The target was the intracellular proteinase inhibitor BsuPI domain-containing protein from Anaerobacillus.

Target sequence: MAYLEKKTSLLAFICMFSLLVGCGTNERSIEYSVGGNDNMTSILNVMKVGNVMRFKLSLTNETDEKVFLQFPSGQQFEIIVKDQSSNVVYKYSEGKMFTMAIVTREMAPGETLVWEDEWNEAVPGTYVITGELQIISVNGESVDRNQFITKKTINWEK

Starting minibinder sequence: EREYLLRSGDGEPKRYILLYPEPYRDPNNRELIYMEFRNVKTGKIVILDYDPKTQVLRKIFEEQ

Predicted starting complex, target first:
């Protein structure tokens, strides 16, 4: 989770050591709000950190009540990146294994949960990025998982 | 011997046995734990690098 907000880093800090301390990266944040329902807001945010494509999925409990989420396995989210020919060029789950036990997570009122991932091999091009939270129930009731699937088309440069 | 049901990527779950009961730390990152499993059906070995903070299991070796 620890991205550093480079506020315009206005003053002396910016000028001198930004080249050596990571401020030499041209970080840009692209934020898109796409999913959820009246009770739960999900956001897929795609960021450029140097030449690394970084993904942030977030989920906010918009209610004043506690929420219990269930996931079908140790995999709580998925990121899929497709190129303009619809070829999968990156997938979070690739090269990983997951336990097949149901995972439960609790959310306080107003709480936001965050899942992060990154891909450092992107070449310039147009990509369709799909983010999915693999939630199967909220407070014991099954949910339409399509509500927690988000898509975003980006143009990746450099 | 305890069996574990693990899914590789988006594939079908398969049954494994953990071969060494005591965890072995990754010498290059002592916060990670090597876990060696044998596939119950095929007898083939997979070695995973487990991150207890994220609960992510990453394949680092898979016998063909």
């Amino acid at each position: 989770m620890a991205y550093l907000e480079k506020k315009t880093s206005l003053l002396a800090f910016i000028c001198m050591f930004s080249l050596l301390v990571g401020c030499g990266t041209n970080e840009r944040s692209i934020e898109y709000s796409v999913g959820g329902n009246d009770n739960m807001t999900s956001i897929l945010n795609v960021m450029k950190v140097g030449n690394v494509m970084r993904f942030k999925l977030s989920l906010t409990n918009e209610t004043d009540e506690k929420v219990f989420l269930q996931f079908p396995s140790g995999q709580q989210f998925e990121i899929i990146v497709k190129d303009q020919s619809s070829n999968v060029v990156y997938k979070y789950s690739e090269g990983k294994m997951f336990t097949m036990a149901i995972v439960t997570r609790e959310m306080a009122p107003g709480e936001t949960l965050v899942w992060e991932d990154e891909w450092n091999e992107a070449v310039p091009g147009t990509y369709v990025i799909t983010g999915e939270l693999q939630i199967i129930s909220v407070n014991g009731e099954s949910v339409d998982r399509n509500q927690f699937i988000t898509k975003k088309t980006i143009n990746w440069e450099k | 011997e305890r069996e574990y049901l693990l899914r590789s990527g988006d594939g079908e779950p398969k049954r494994y046995i953990l071969l060494y009961p005591e965890p072995y730390r990754d010498p290059n990152n002592r916060e990670l734990i090597y876990m060696e499993f044998r596939n119950v059906k095929t007898g083939k070995i997979v070695i995973l690098d487990y991150d207890p903070k994220t609960q992510v299991l990453r394949k680092i070796f898979e016998e063909q």

All structures and effects on binding described here were computed, and none was measured experimentally.

## Design 1

With the binder edits S8->F, V56->D and L57->W, computed binding went down. D56 added a salt bridge to target K96 and a hydrogen bond to target Y92, while F8 and W57 still lay against target M97. However, binder Y16 and K59 lost their packing on M97, suggesting that the larger rings displaced their neighbors.

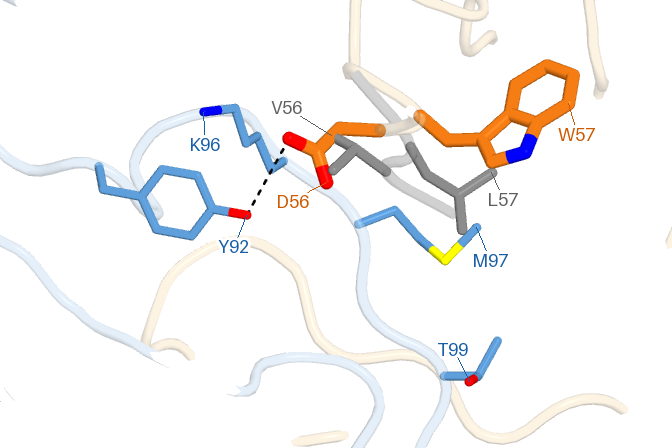
Binder edits L57->W and V56->D near target Y92, K96, M97 and T99, with old side chains gray, new ones orange and target residues blue. Dashes in these pictures mark polar contacts in a single prediction; some don't hold up in repeat predictions, and the text doesn't count them.

## Design 2

L6->K with R58->E was computed to be strongly unfavorable, and the binder could not be placed reliably. Its L6 had rested on target M97 and T99, whereas R58 only grazed the target. A charge beside methionine may have been costly, but the edits were not separated.

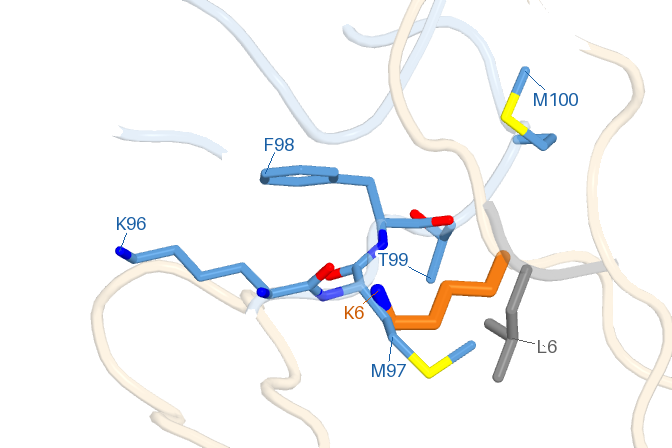
L6->K overlaid on the parent pose, near target M97, F98 and T99.

## Design 3

L57->I, R58->K and K59->I together were predicted to improve binding, and this became the parent sequence. Binder positions 57 and 59 kept their backbone hydrogen bonds to target M97 and G95, and K58 remained peripheral. I59 extended its packing to target K96, although binder L6 lost touch with M97. A nonpolar residue at 59 plausibly suited this surface, but no edit could be credited alone.

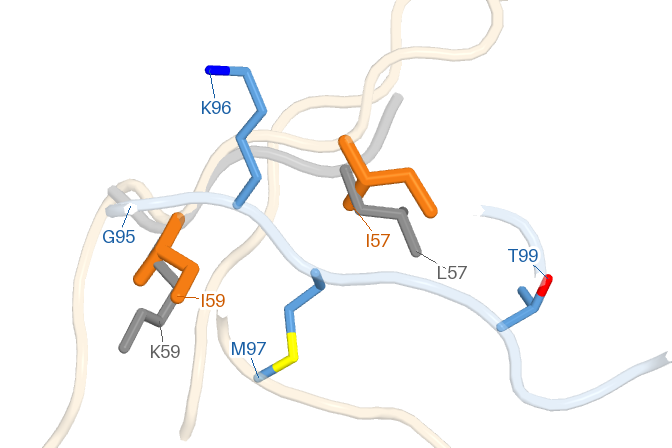
K59->I and L57->I beside target G95, K96, M97 and T99.

## Design 4

Predicted affinity was much lower with G9->D, K58->M and I59->A, and the binding mode was uncertain. Binder G9 had formed a backbone hydrogen bond to target K96 from a loop that may have needed glycine's flexibility. Alanine also removed most of the side chain that had covered target G95, K96 and M97.

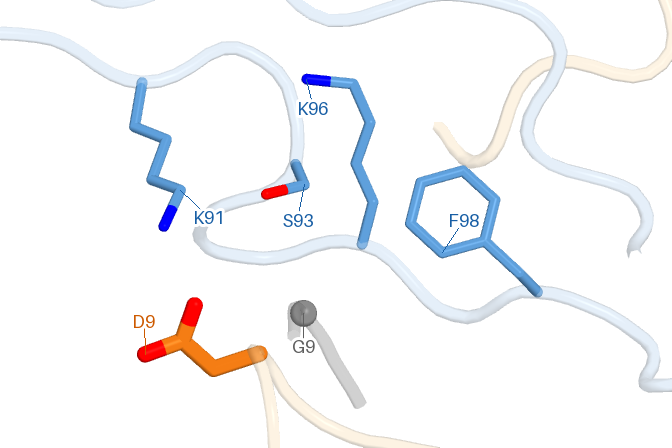
G9->D overlaid on the parent pose, near target K91, S93 and K96.

## Design 5

The pair S8->I and D10->K was far inferior by the score and yielded no dependable complex. In the parent sequence, S8 had touched target M97 and D10 had formed a salt bridge with target K91. The edits thus added bulk at one contact and reversed the charge at the other.

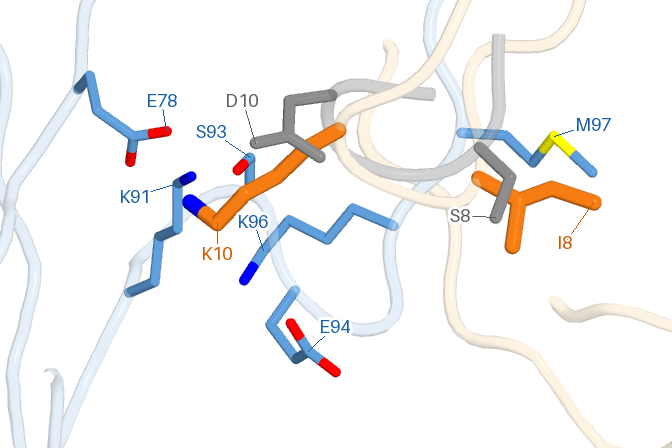
D10->K and S8->I overlaid on the parent pose, near target K91, K96 and M97.

## Design 6

D10->K alone sent computed binding sharply down, again leaving the binder's position unresolved. The charge reversal was therefore sufficient for a large loss, probably because lysine could not pair with target K91.

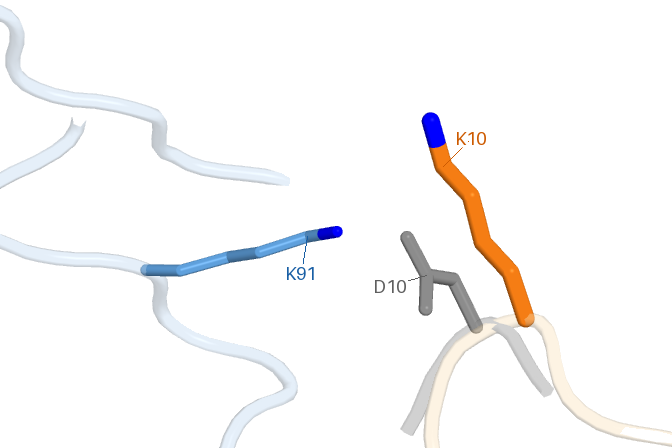
D10->K near target K91.

## Design 7

L6->H, S8->Q and K58->D were predicted to impair binding severely, with no trustworthy placement. Binder L6 had packed against target T99, and S8 against target M97. More polar or larger replacements may have fitted poorly, although D58 could also have contributed.

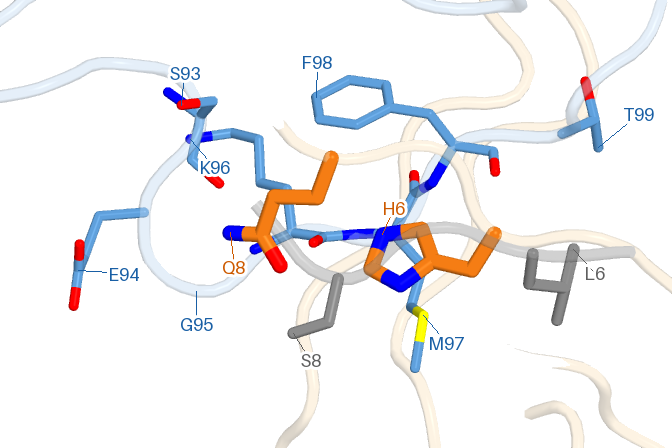
L6->H and S8->Q overlaid on the parent pose, near target K96, M97 and T99.

## Design 8

I57->F left predicted affinity essentially unchanged and was not retained. Phenylalanine preserved the backbone hydrogen bond and packing with target M97. Binder L6 regained M97 and V56 reached target F98, but binder Y16 lost M97, so the changes may have offset each other.

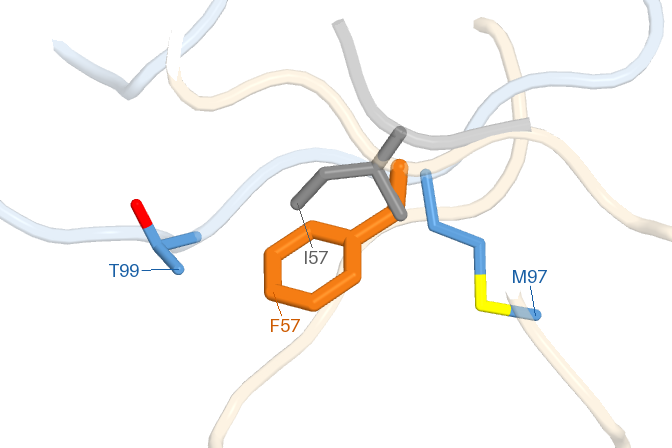
I57->F beside target M97 and T99.

## Design 9

When Q55->L accompanied I57->F, computed binding went up, and both edits entered the parent sequence. Binder Q55 had made no stable contact, whereas L55 packed against target V103. F57 now covered target T99 as well as M97, and the L6 and V56 contacts of design 8 reappeared. Since I57->F alone was neutral, the gain pointed to L55, probably through its hydrophobic contact with valine.

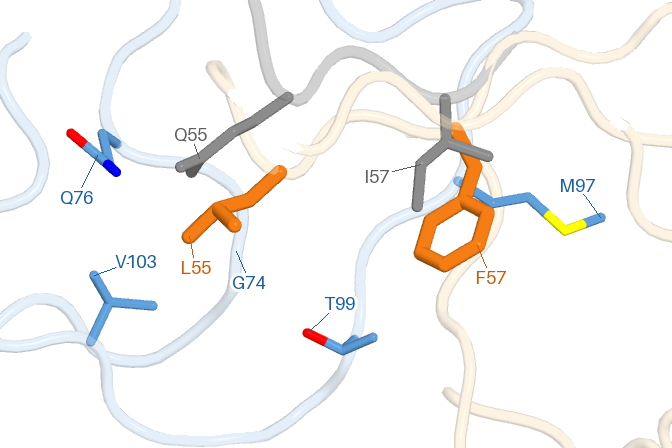
I57->F and Q55->L near target M97, T99 and V103.

## Design 10

R7->Y with F57->K was computed to be highly unfavorable. Binder Y7 kept arginine's hydrogen bonds to target Q75 and F98 and added one to S73, while K57 hydrogen-bonded to target T99. However, the bond from binder G9 to target K96 disappeared, as did V56 packing on F98. Placing a charge against target M97 may also have outweighed the new polar contacts.

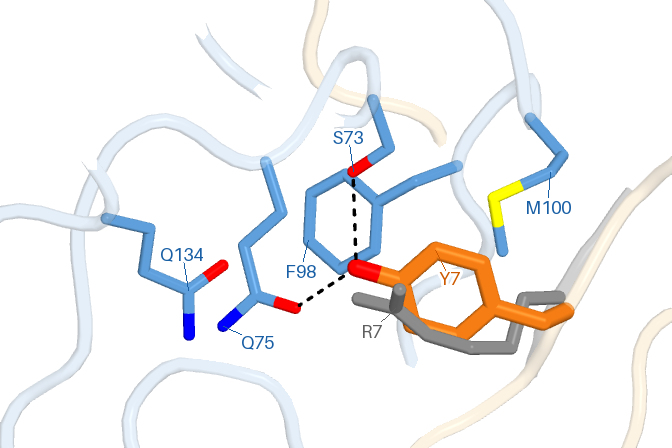
R7->Y among target S73, Q75, F98 and M100.

## Design 11

Predicted affinity was far lower after L6->M, L55->P and F57->W. Binder M6 added contact with target F98, but P55 gave up target V103 and only brushed G74. W57 kept its backbone bond to target M97 while packing only on T99. Lost hydrophobic contact was a likely cause, and proline, lacking an amide hydrogen, may also have disturbed the strand.

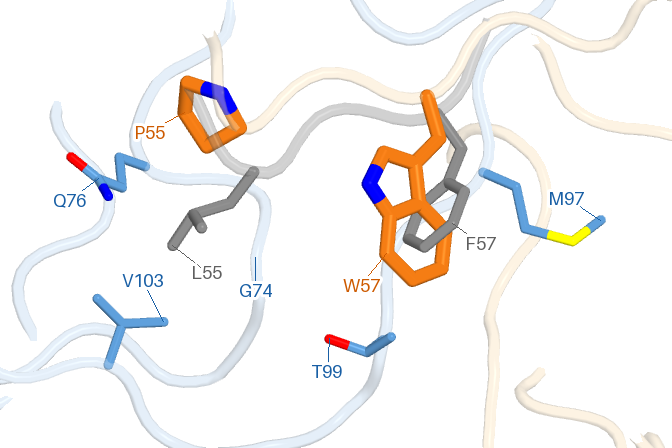
F57->W and L55->P near target G74, M97, T99 and V103.

## Design 12

Applied to the updated parent sequence, D10->K was again predicted to impair binding greatly. This time the model placed binder K10 close to target K91, replacing the salt bridge with like charges. The adjacent backbone bond from binder G9 to target K96 was also lost, consistent with repulsion shifting the loop.

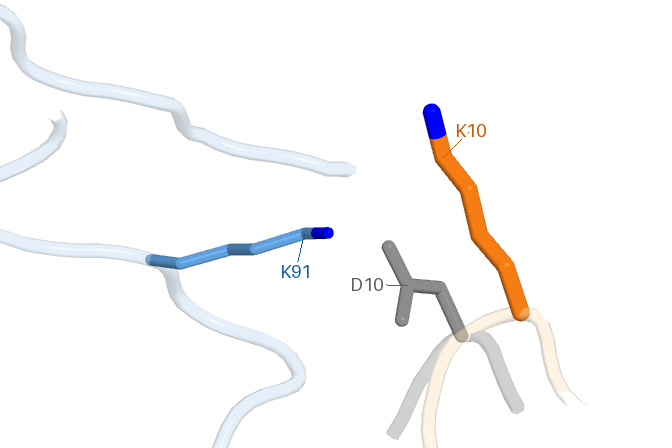
D10->K beside target K91.

## Design 13

S8->I on its own proved markedly inferior by the score. Isoleucine still touched target M97, but binder I59 lost that residue and L55 lost target V103. Like design 1, this suggested that bulk at position 8 interfered with the other residues gathered around M97.

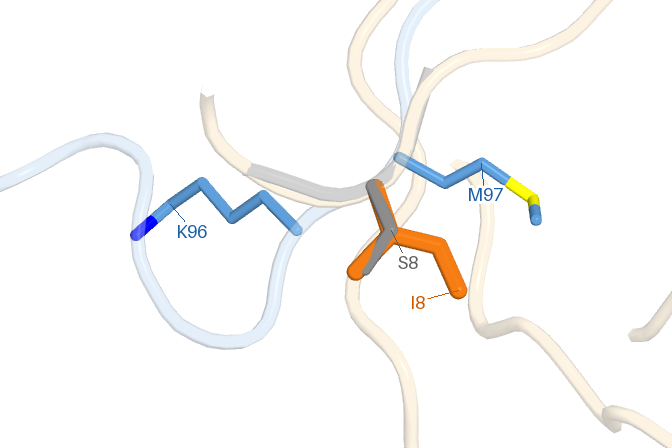
S8->I beside target K96 and M97.

## Design 14

Computed binding went down steeply with L5->I, Y16->V and L48->F. Binder I5 and F48 kept their respective contacts with target M100 and M97, but V16 no longer reached the target. Binder K14 moved against M97, and S8 left it to bond with the backbone of target K96. The hydrogen bonds from binder R7 to target Q75 and from G9 to K96 were lost, suggesting a broad rearrangement not attributable to one edit.

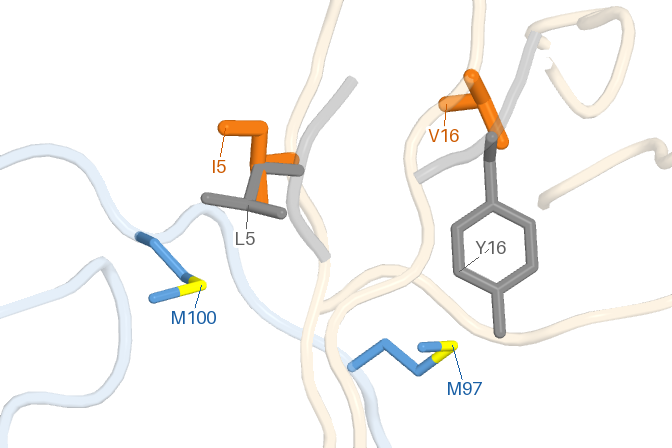
L5->I and Y16->V near target M97 and M100.

## Design 15

R7->K, V56->L and I59->K gave a much lower predicted affinity and no credible docking arrangement. Lysine at 7 kept the charge but lacked the guanidinium group of R7, which had hydrogen-bonded to target Q75. L56 enlarged a side chain lying against target K96 and F98, and K59 reversed an edit from design 3. Their separate effects remained unknown.

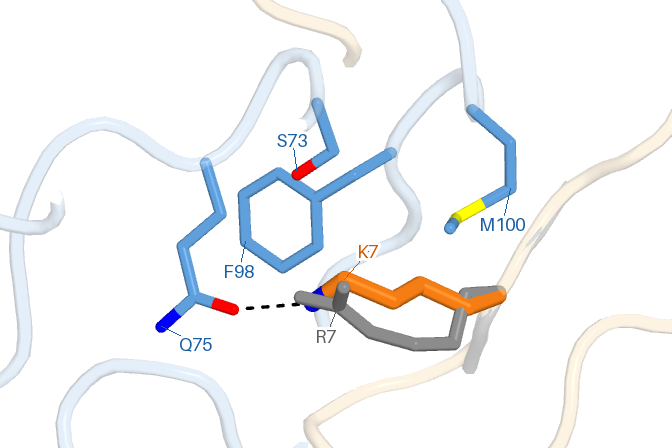
R7->K overlaid on the parent pose, near target S73, Q75, F98 and M100.

## Design 16

L5->M was computed to be favorable and was kept. Like leucine, binder M5 packed on target M100 and hydrogen-bonded to its backbone. The unchanged contacts did not explain the gain, although a flexible, unbranched side chain may have fitted more closely.

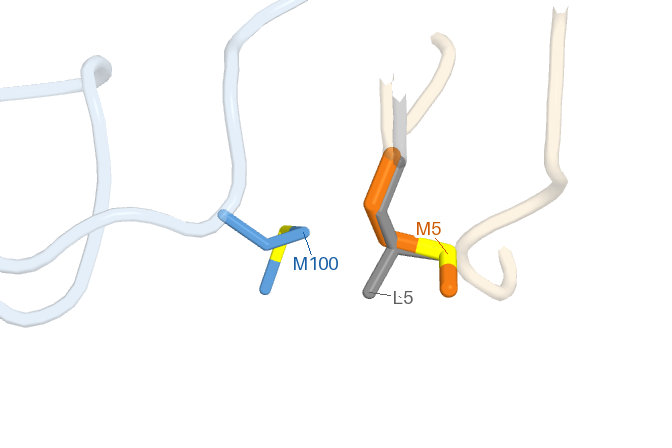
L5->M beside target M100.

## Final sequence and target preferences

Design 16 was the best overall: EREYMLRSGDGEPKRYILLYPEPYRDPNNRELIYMEFRNVKTGKIVILDYDPKTLVFKIIFEEQ

It carried L5->M, Q55->L, L57->F, R58->K and K59->I. Its interface was modelled with confidence, and its predicted binding was far better than that of the starting minibinder.

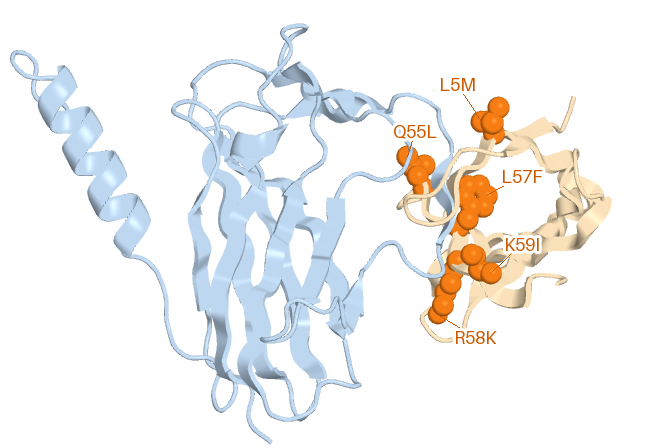
The final complex, with the target pale blue, the binder pale orange and side chains differing from the start as orange spheres.

The predictions favored a binder that held the target's G95 to M100 segment through backbone hydrogen bonds from positions 5, 7, 9, 57 and 59. Target M97 was the center of packing, surrounded by binder L6, Y16, L48, F57, I59 and a small S8. The preferred side chains also included methionine at 5 against target M100, leucine at 55 against target V103 and aspartate at 10 opposite target K91. Binder R7, bonded to target S73 and Q75 in the final model, and G9 were best left in place, although neither was edited alone.

The clearest things to avoid were lysine at 10 and isoleucine at 8, each strongly unfavorable by itself. Polar residues at 6, lysine or tryptophan at 57, proline at 55 and a shortened side chain at 16 or 59 were also disfavored, but only in combination with other edits. Added polar contacts did not raise predicted affinity when existing packing or backbone bonds were lost.